# Tuning a nanobody against a FimD/PapC N-terminal domain

The target is a FimD/PapC N-terminal domain-containing protein from Providencia hangzhouensis, possibly just one domain of it. The site spans helices, loops and neighboring strands.

Target sequence: MVGNNVTPGKYFLNLNVGDGFIRNVSIEFKQSNDKKVIACFTKEIVSLIPFNKDTQEKINLSKINDNECIHIDKYINNFSYNVDLSKLTLTLSIPQIYLNSIRLTLASENDWDDCISVL

Starting nanobody (VHH): QVQLQESGGGLVQAGSSLRLACAATGSISSFLKIGWYRQAPGKQRGMVAIIIGNWLKEYADSVKGRFTISRDNAKNTVYLQMNSLKPEDTATYYCHARDQVIERGEEEDLNYWGQGTQVTVSS

Predicted starting complex, target first:
Amino acid sequence: MVGNNVTPGKYFLNLNVGDGFIRNVSIEFKQSNDKKVIACFTKEIVSLIPFNKDTQEKINLSKINDNECIHIDKYINNFSYNVDLSKLTLTLSIPQIYLNSIRLTLASENDWDDCISVL
Amino acid sequence: QVQLQESGGGLVQAGSSLRLACAATGSISSFLKIGWYRQAPGKQRGMVAIIIGNWLKEYADSVKGRFTISRDNAKNTVYLQMNSLKPEDTATYYCHARDQVIERGEEEDLNYWGQGTQVTVSS
């Protein structure tokens, strides 16, 4: 996903899903055995992504340890991400079929609590 | 700064319901975690129910099926609906929020605690 131009370590980046800004996150980039540097998507970070309910169930975060790096590409097709350190951004590319299709309105608690729609 | 204030505690009979509220003041953004902890006398403070990120909810085993956490973003308030209360639920209930920011070029974990609200369940 991320090329070799990111040094391993912790970064504080602006998380985006497509054009939608989510929030700042602390994320570690770890060396892979293939000389690639890979982002460690923790349970906390994955829970910020506005996945639809079917995708939330597929990932099943409640069975995943707090410090475990989640391989998002195991659960969804065509996942990728891009890091721009000059802008301090982490942008996720996620097909819309996995995301909520309705823009989130700020409202009372209900059966969904994501922040992004696809309109 | 962020301040958290709990309300809704009280003395009730076993089997009753209560709804706790945690109102947040100040500049509120998405917290990484927000929710409820409780501490009975002589025991350690323990997690009751939390919201992680935007959609993940976790509950202590002892309250699953009886307690429900929810969030009302318009009121900057997190609720704990407590049904089928038992004497073992007697405790001080605390609201907790966690965030991360960069201060002076370094990461800083911010932990906010409310002052607590007492829940007493008599048999």

Numbering is sequential along each chain, without an antibody scheme. All structures and outcomes here are a model's predictions, plausible but never measured.

## Round 1: W to V at position 55

With this CDR2 substitution applied, binding was presumably greatly reduced. Binder W55 had rested against target V46, S47, Q56 and L61 and hydrogen-bonded to the backbone of S47 and I49. Valine lacks both the broad ring and its NH donor, which may explain why no reliable pose emerged.

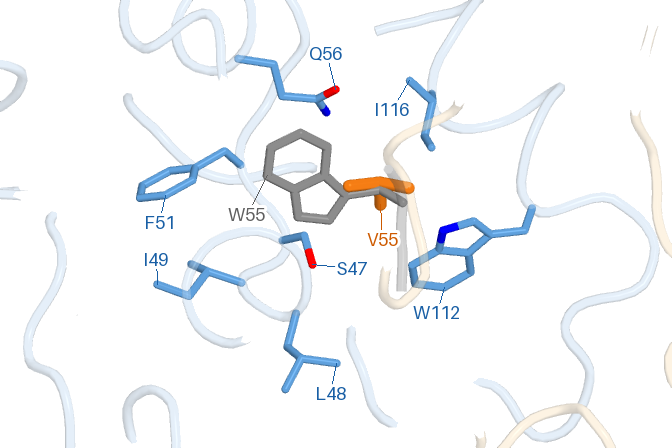
W to V at position 55 near target S47, I49 and Q56, with the old side chain gray, the new orange and the target blue. Throughout, dashed lines are the polar contacts of just the one model drawn; some don't hold up in repeat predictions, and the text doesn't count them.

## Round 2: I to V at position 28

This CDR1 mutant was expected to bind more avidly than the starting design, and became the best design so far. The pose moved, but neither side chain touched the target consistently, so the contacts leave the gain unexplained.

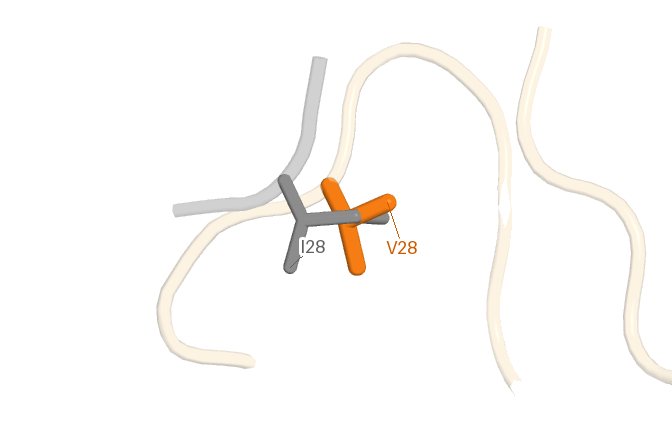
I to V at position 28, with no target residue close enough to draw.

## Round 3: S to V at position 30, G to E at 53, W to V at 55, I to L at 102

Carrying these substitutions, the binder was predicted to bind far worse than the best design so far. No dependable pose formed. Losing binder W55 had been damaging alone, so the other changes could not be judged.

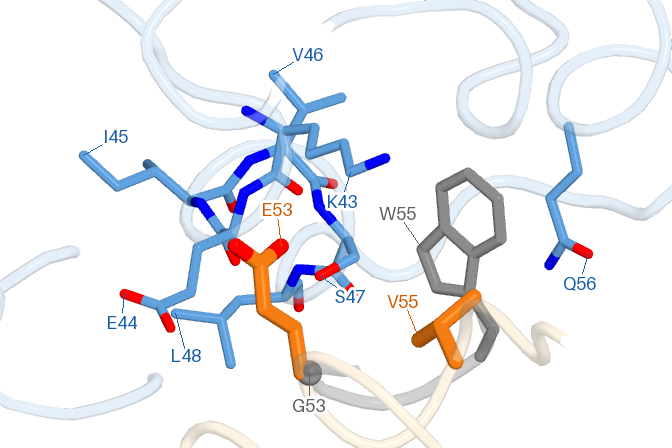
W to V at position 55 and G to E at 53, overlaid on the earlier pose near target E44, S47 and L48.

## Round 4: K to T at position 33, I to Y at 52, I to L at 102

Here, predicted binding improved, and all three substitutions were carried forward. Binder T33 settled against target E44, which lysine had only grazed. Binder Y52 kept isoleucine's contacts with target E44 and S47, added packing on K43 and hydrogen-bonded to D66. Binder L102 stayed on target F12. Tyrosine's reach and hydroxyl plausibly suited this charged patch, though their contribution was not isolated.

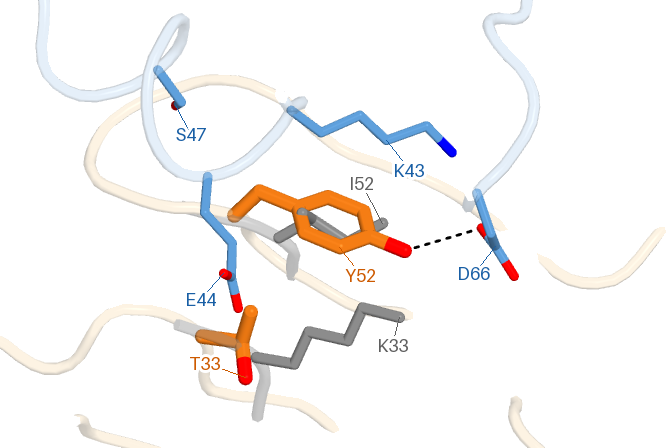
I to Y at position 52 and K to T at 33, near target K43, E44 and D66.

## Round 5: Y to R at position 52, N to D at 54, D to M at 99

With these applied, binding was presumably much weaker. Binder R52 formed a salt bridge with target D66 but put positive charge beside K43, where tyrosine had packed. Binder D54 kept the backbone pairing with target S47, while binder M99 lost aspartate's salt bridge to target R23. Either electrostatic change could have hurt.

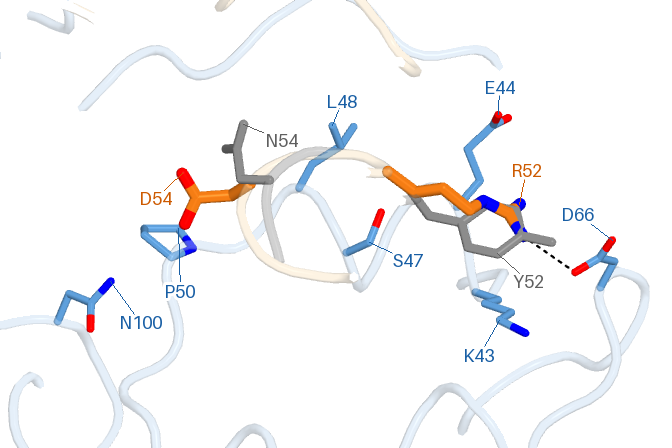
Y to R at position 52 and N to D at 54, near target K43, S47 and D66.

## Round 6: L to I at position 32, G to V at 53, R to Y at 98, E to N at 107

This mutant was expected to bind far less avidly than the best design so far. Without a trustworthy pose, the cause stayed uncertain. Binder L32 had lain against target R23 and E44, binder R98 had paired with E44, and binder E107 had hydrogen-bonded to S26. Valine may also have crowded the space at binder position 53.

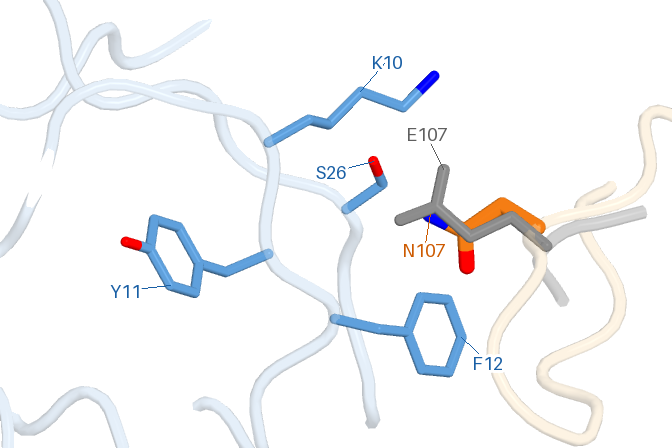
E to N at position 107, overlaid on the earlier pose near target F12 and S26.

## Round 7: N to L at position 54, K to I at 57, Q to T at 100, L to M at 102

Carrying this set, the binder was predicted to bind worse. Binder L54 added packing on target L48, and binder I57 and M102 preserved the contacts with target N60 and F12. However, binder T100 lost glutamine's backbone hydrogen bond to target R23, and binder L32 left target R23 and E44. Those losses may have outweighed the new packing.

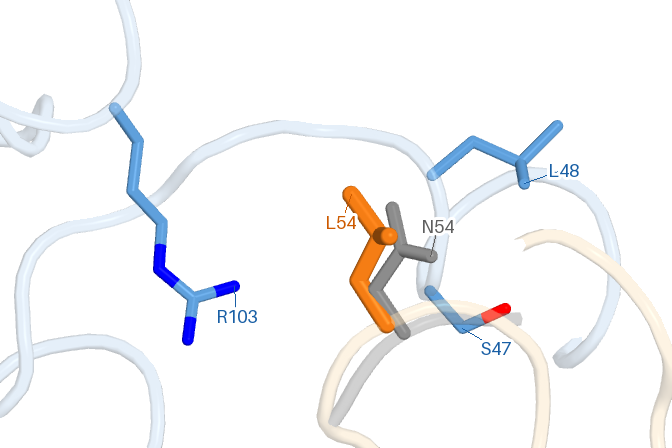
N to L at position 54, near target S47 and L48.

## Round 8: L to V at position 56

For this substitution, predicted binding suffered badly. Leucine had reached target K43, I59 and N60, whereas the shorter valine packed on K43 and S47. The pose shifted, and CDR3 lost its polar links to target R23 and S26, suggesting that this CDR2 side chain helped seat the whole binder.

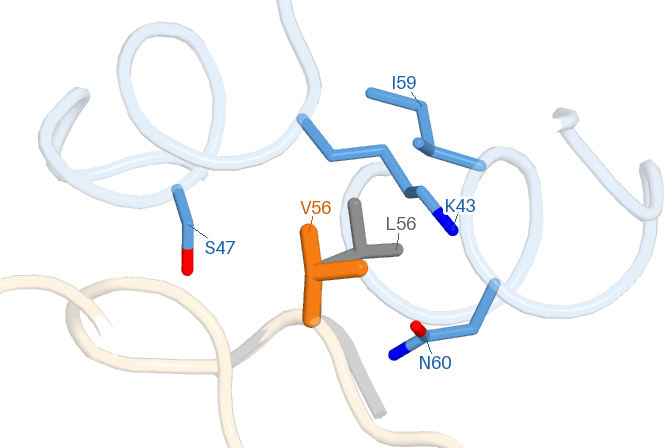
L to V at position 56, near target K43, S47, I59 and N60.

## Round 9: L to M at position 56, D to N at 99, L to I at 102

With these applied, binding was presumably reduced. Binder M56 kept target K43 but traded I59 and N60 for V46. Neutral N99 on the binder lost the salt bridge to target R23, and binder I102 slipped off target F12. Any of these might have contributed.

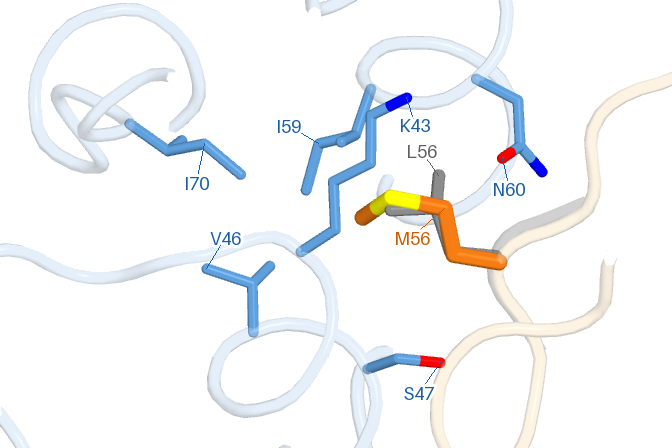
L to M at position 56, near target K43, V46 and I59.

## Round 10: L to E at position 32

This mutant was expected to bind much less avidly than the best design so far. Glutamate replaced packing on target R23 and E44 with a salt bridge to R23, but binder D99 and Q100 both lost their bonds to that arginine. The new acid apparently competed for a partner already in use.

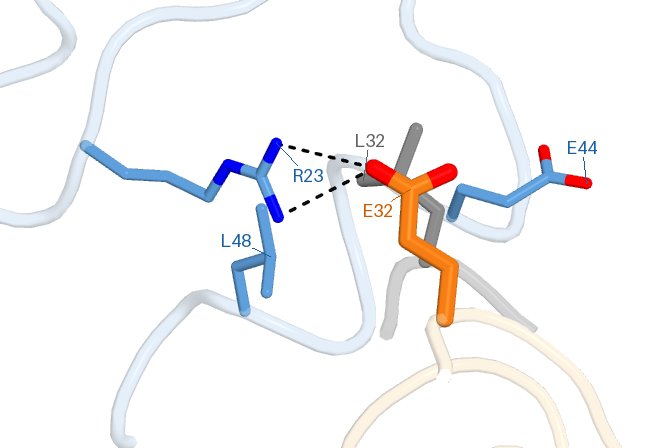
L to E at position 32, near target R23 and E44.

## Round 11: S to T at position 30, G to R at 53, K to R at 57

Carrying these, the binder was predicted to bind far worse. No credible pose was found. Two substitutions were conservative, so suspicion fell on binder position 53, where glycine had sat close to target E44, S47 and L48, possibly leaving no room for arginine.

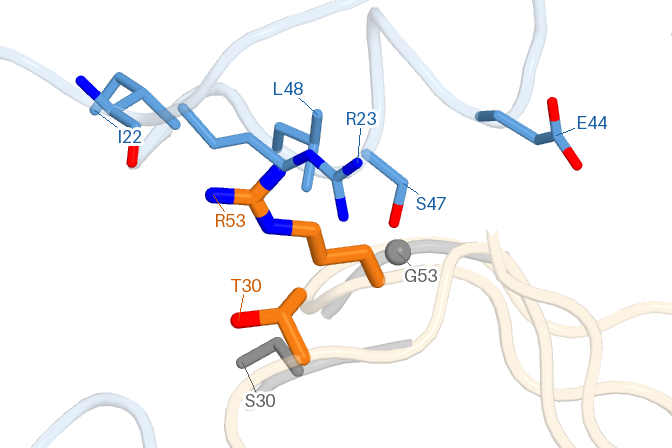
G to R at position 53 and S to T at 30, overlaid on the earlier pose near target R23, E44 and S47.

## Round 12: E to W at position 58, Q to L at 100, L to I at 102

For this combination, predicted binding suffered severely. No convincing pose remained to explain it. Tryptophan could not have kept binder E58's salt bridge to target K43, but the CDR3 changes near target R23 and F12 may also have mattered.

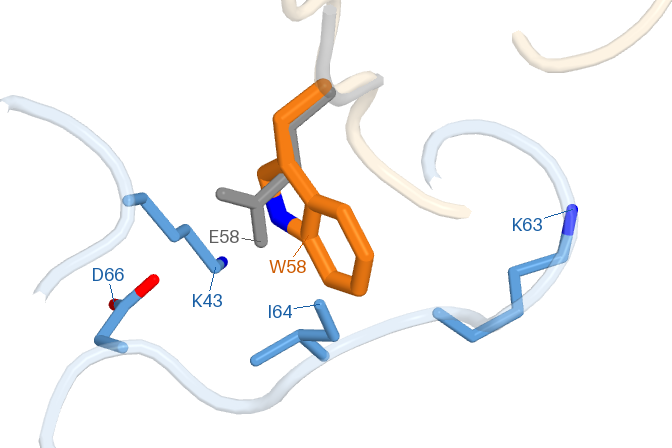
E to W at position 58, overlaid on the earlier pose near target K43 and D66.

## Round 13: N to E at position 54, K to R at 57, E to K at 107

With these applied, binding was presumably weakened. Binder E54 and R57 retained the hydrogen bonds to target S47 and N60. Binder K107 lost glutamate's contacts with target F12 and S26, making it the likeliest cause, perhaps through repulsion from target K10.

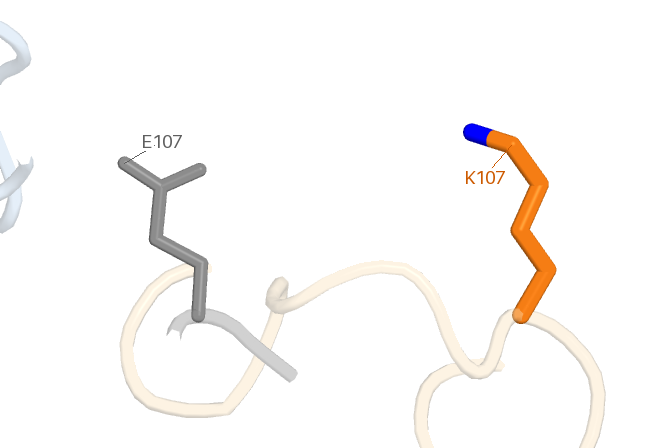
E to K at position 107, with the old binder overlaid on the new pose and no target residue close enough to draw.

## Round 14: N to L at position 54, Q to V at 100, E to R at 106, E to I at 107

This mutant was expected to bind more avidly, and became the best design so far. Binder L54 packed on target L48 and P50. Binder V100 kept the backbone hydrogen bond to target R23 while adding F12 and S26. Binder I107 exchanged a hydrogen bond for broader packing across target K10, Y11, F12 and S26, and binder R106 made no lasting contact.

Added nonpolar contact probably helped. Binder L54 had also appeared in round 7, so it was no guarantee of improvement.

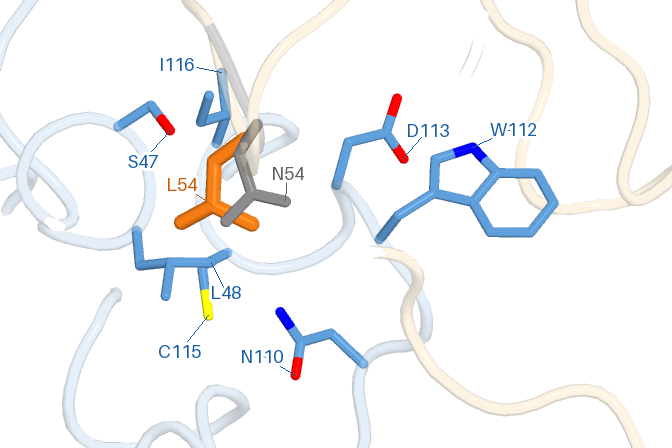
N to L at position 54, near target S47, L48 and W112.

## Round 15: T to K at position 33, L to Y at 54, L to Y at 56, R to Y at 98

Carrying these, the binder was predicted to bind about like the best design so far, which was retained. Binder Y54 reached target I22, E109 and W112, and binder Y56 reached target L61 and S62. Binder K33 left target E44 for a salt bridge with D66, while binder Y98 lost arginine's bridge to E44. Gains and losses seemingly balanced.

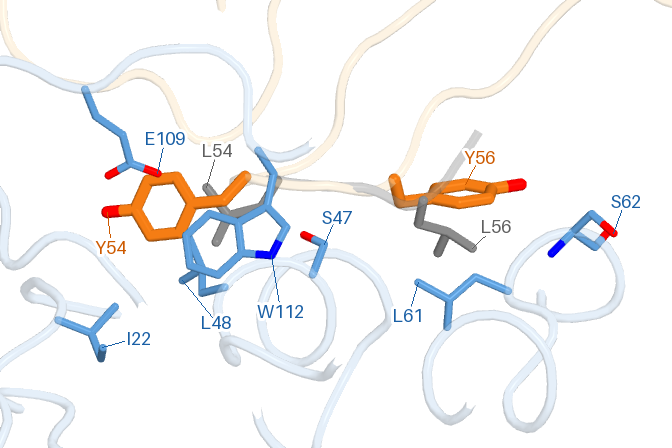
L to Y at positions 54 and 56, near target L48, L61, S62 and W112.

## Round 16: S to K at position 30, G to Y at 53, W to H at 55

For these substitutions, predicted binding fell sharply. Binder H55 abandoned tryptophan's site for target N110 and W112. Binder Y53 packed on target R23 and L48, but positions 52 to 54 lost their backbone hydrogen bonds to target S47. Binder K30 lost serine's bond to target R23. The smaller ring and the bulk at position 53 may together have unseated CDR2.

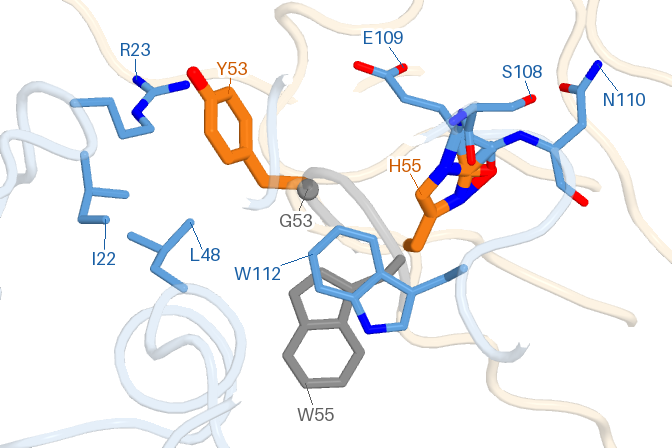
W to H at position 55 and G to Y at 53 near target R23, L48 and W112, with the old binder overlaid on the new pose.

## What this target wants

The best design overall came from round 14 and included the substitutions from rounds 2 and 4. It had a confidently modelled interface and was predicted to bind far better than the start.

Final sequence: QVQLQESGGGLVQAGSSLRLACAATGSVSSFLTIGWYRQAPGKQRGMVAIIYGLWLKEYADSVKGRFTISRDNAKNTVYLQMNSLKPEDTATYYCHARDVVLERGRIEDLNYWGQGTQVTVSS

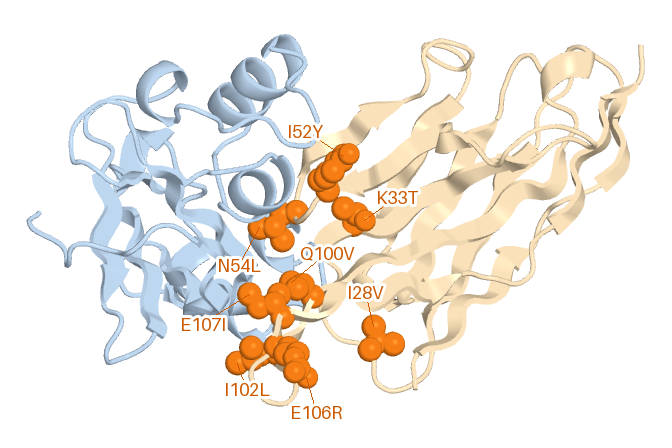
The final complex, with the target pale blue, the binder pale orange and changed side chains as orange spheres.

The predictions favored a CDR2 anchored around target S47, with binder W55 supplying broad packing and hydrogen bonds. Binder position 56 seemed to need more reach than valine offered, and position 32 preferred leucine to an acid. Every replacement of binder G53 accompanied a large predicted loss, though always alongside other changes.

Evidence from combined substitutions also favored binder T33 and Y52 at the target's K43, E44 and D66 patch, L54 against target L48 and P50, and nonpolar V100, L102 and I107 around target F12. Binder E58 and D99 appeared worth keeping as acidic partners for target K43 and R23.

The predictions argued against shrinking binder W55, crowding position 53, or adding a salt bridge at the expense of existing contacts.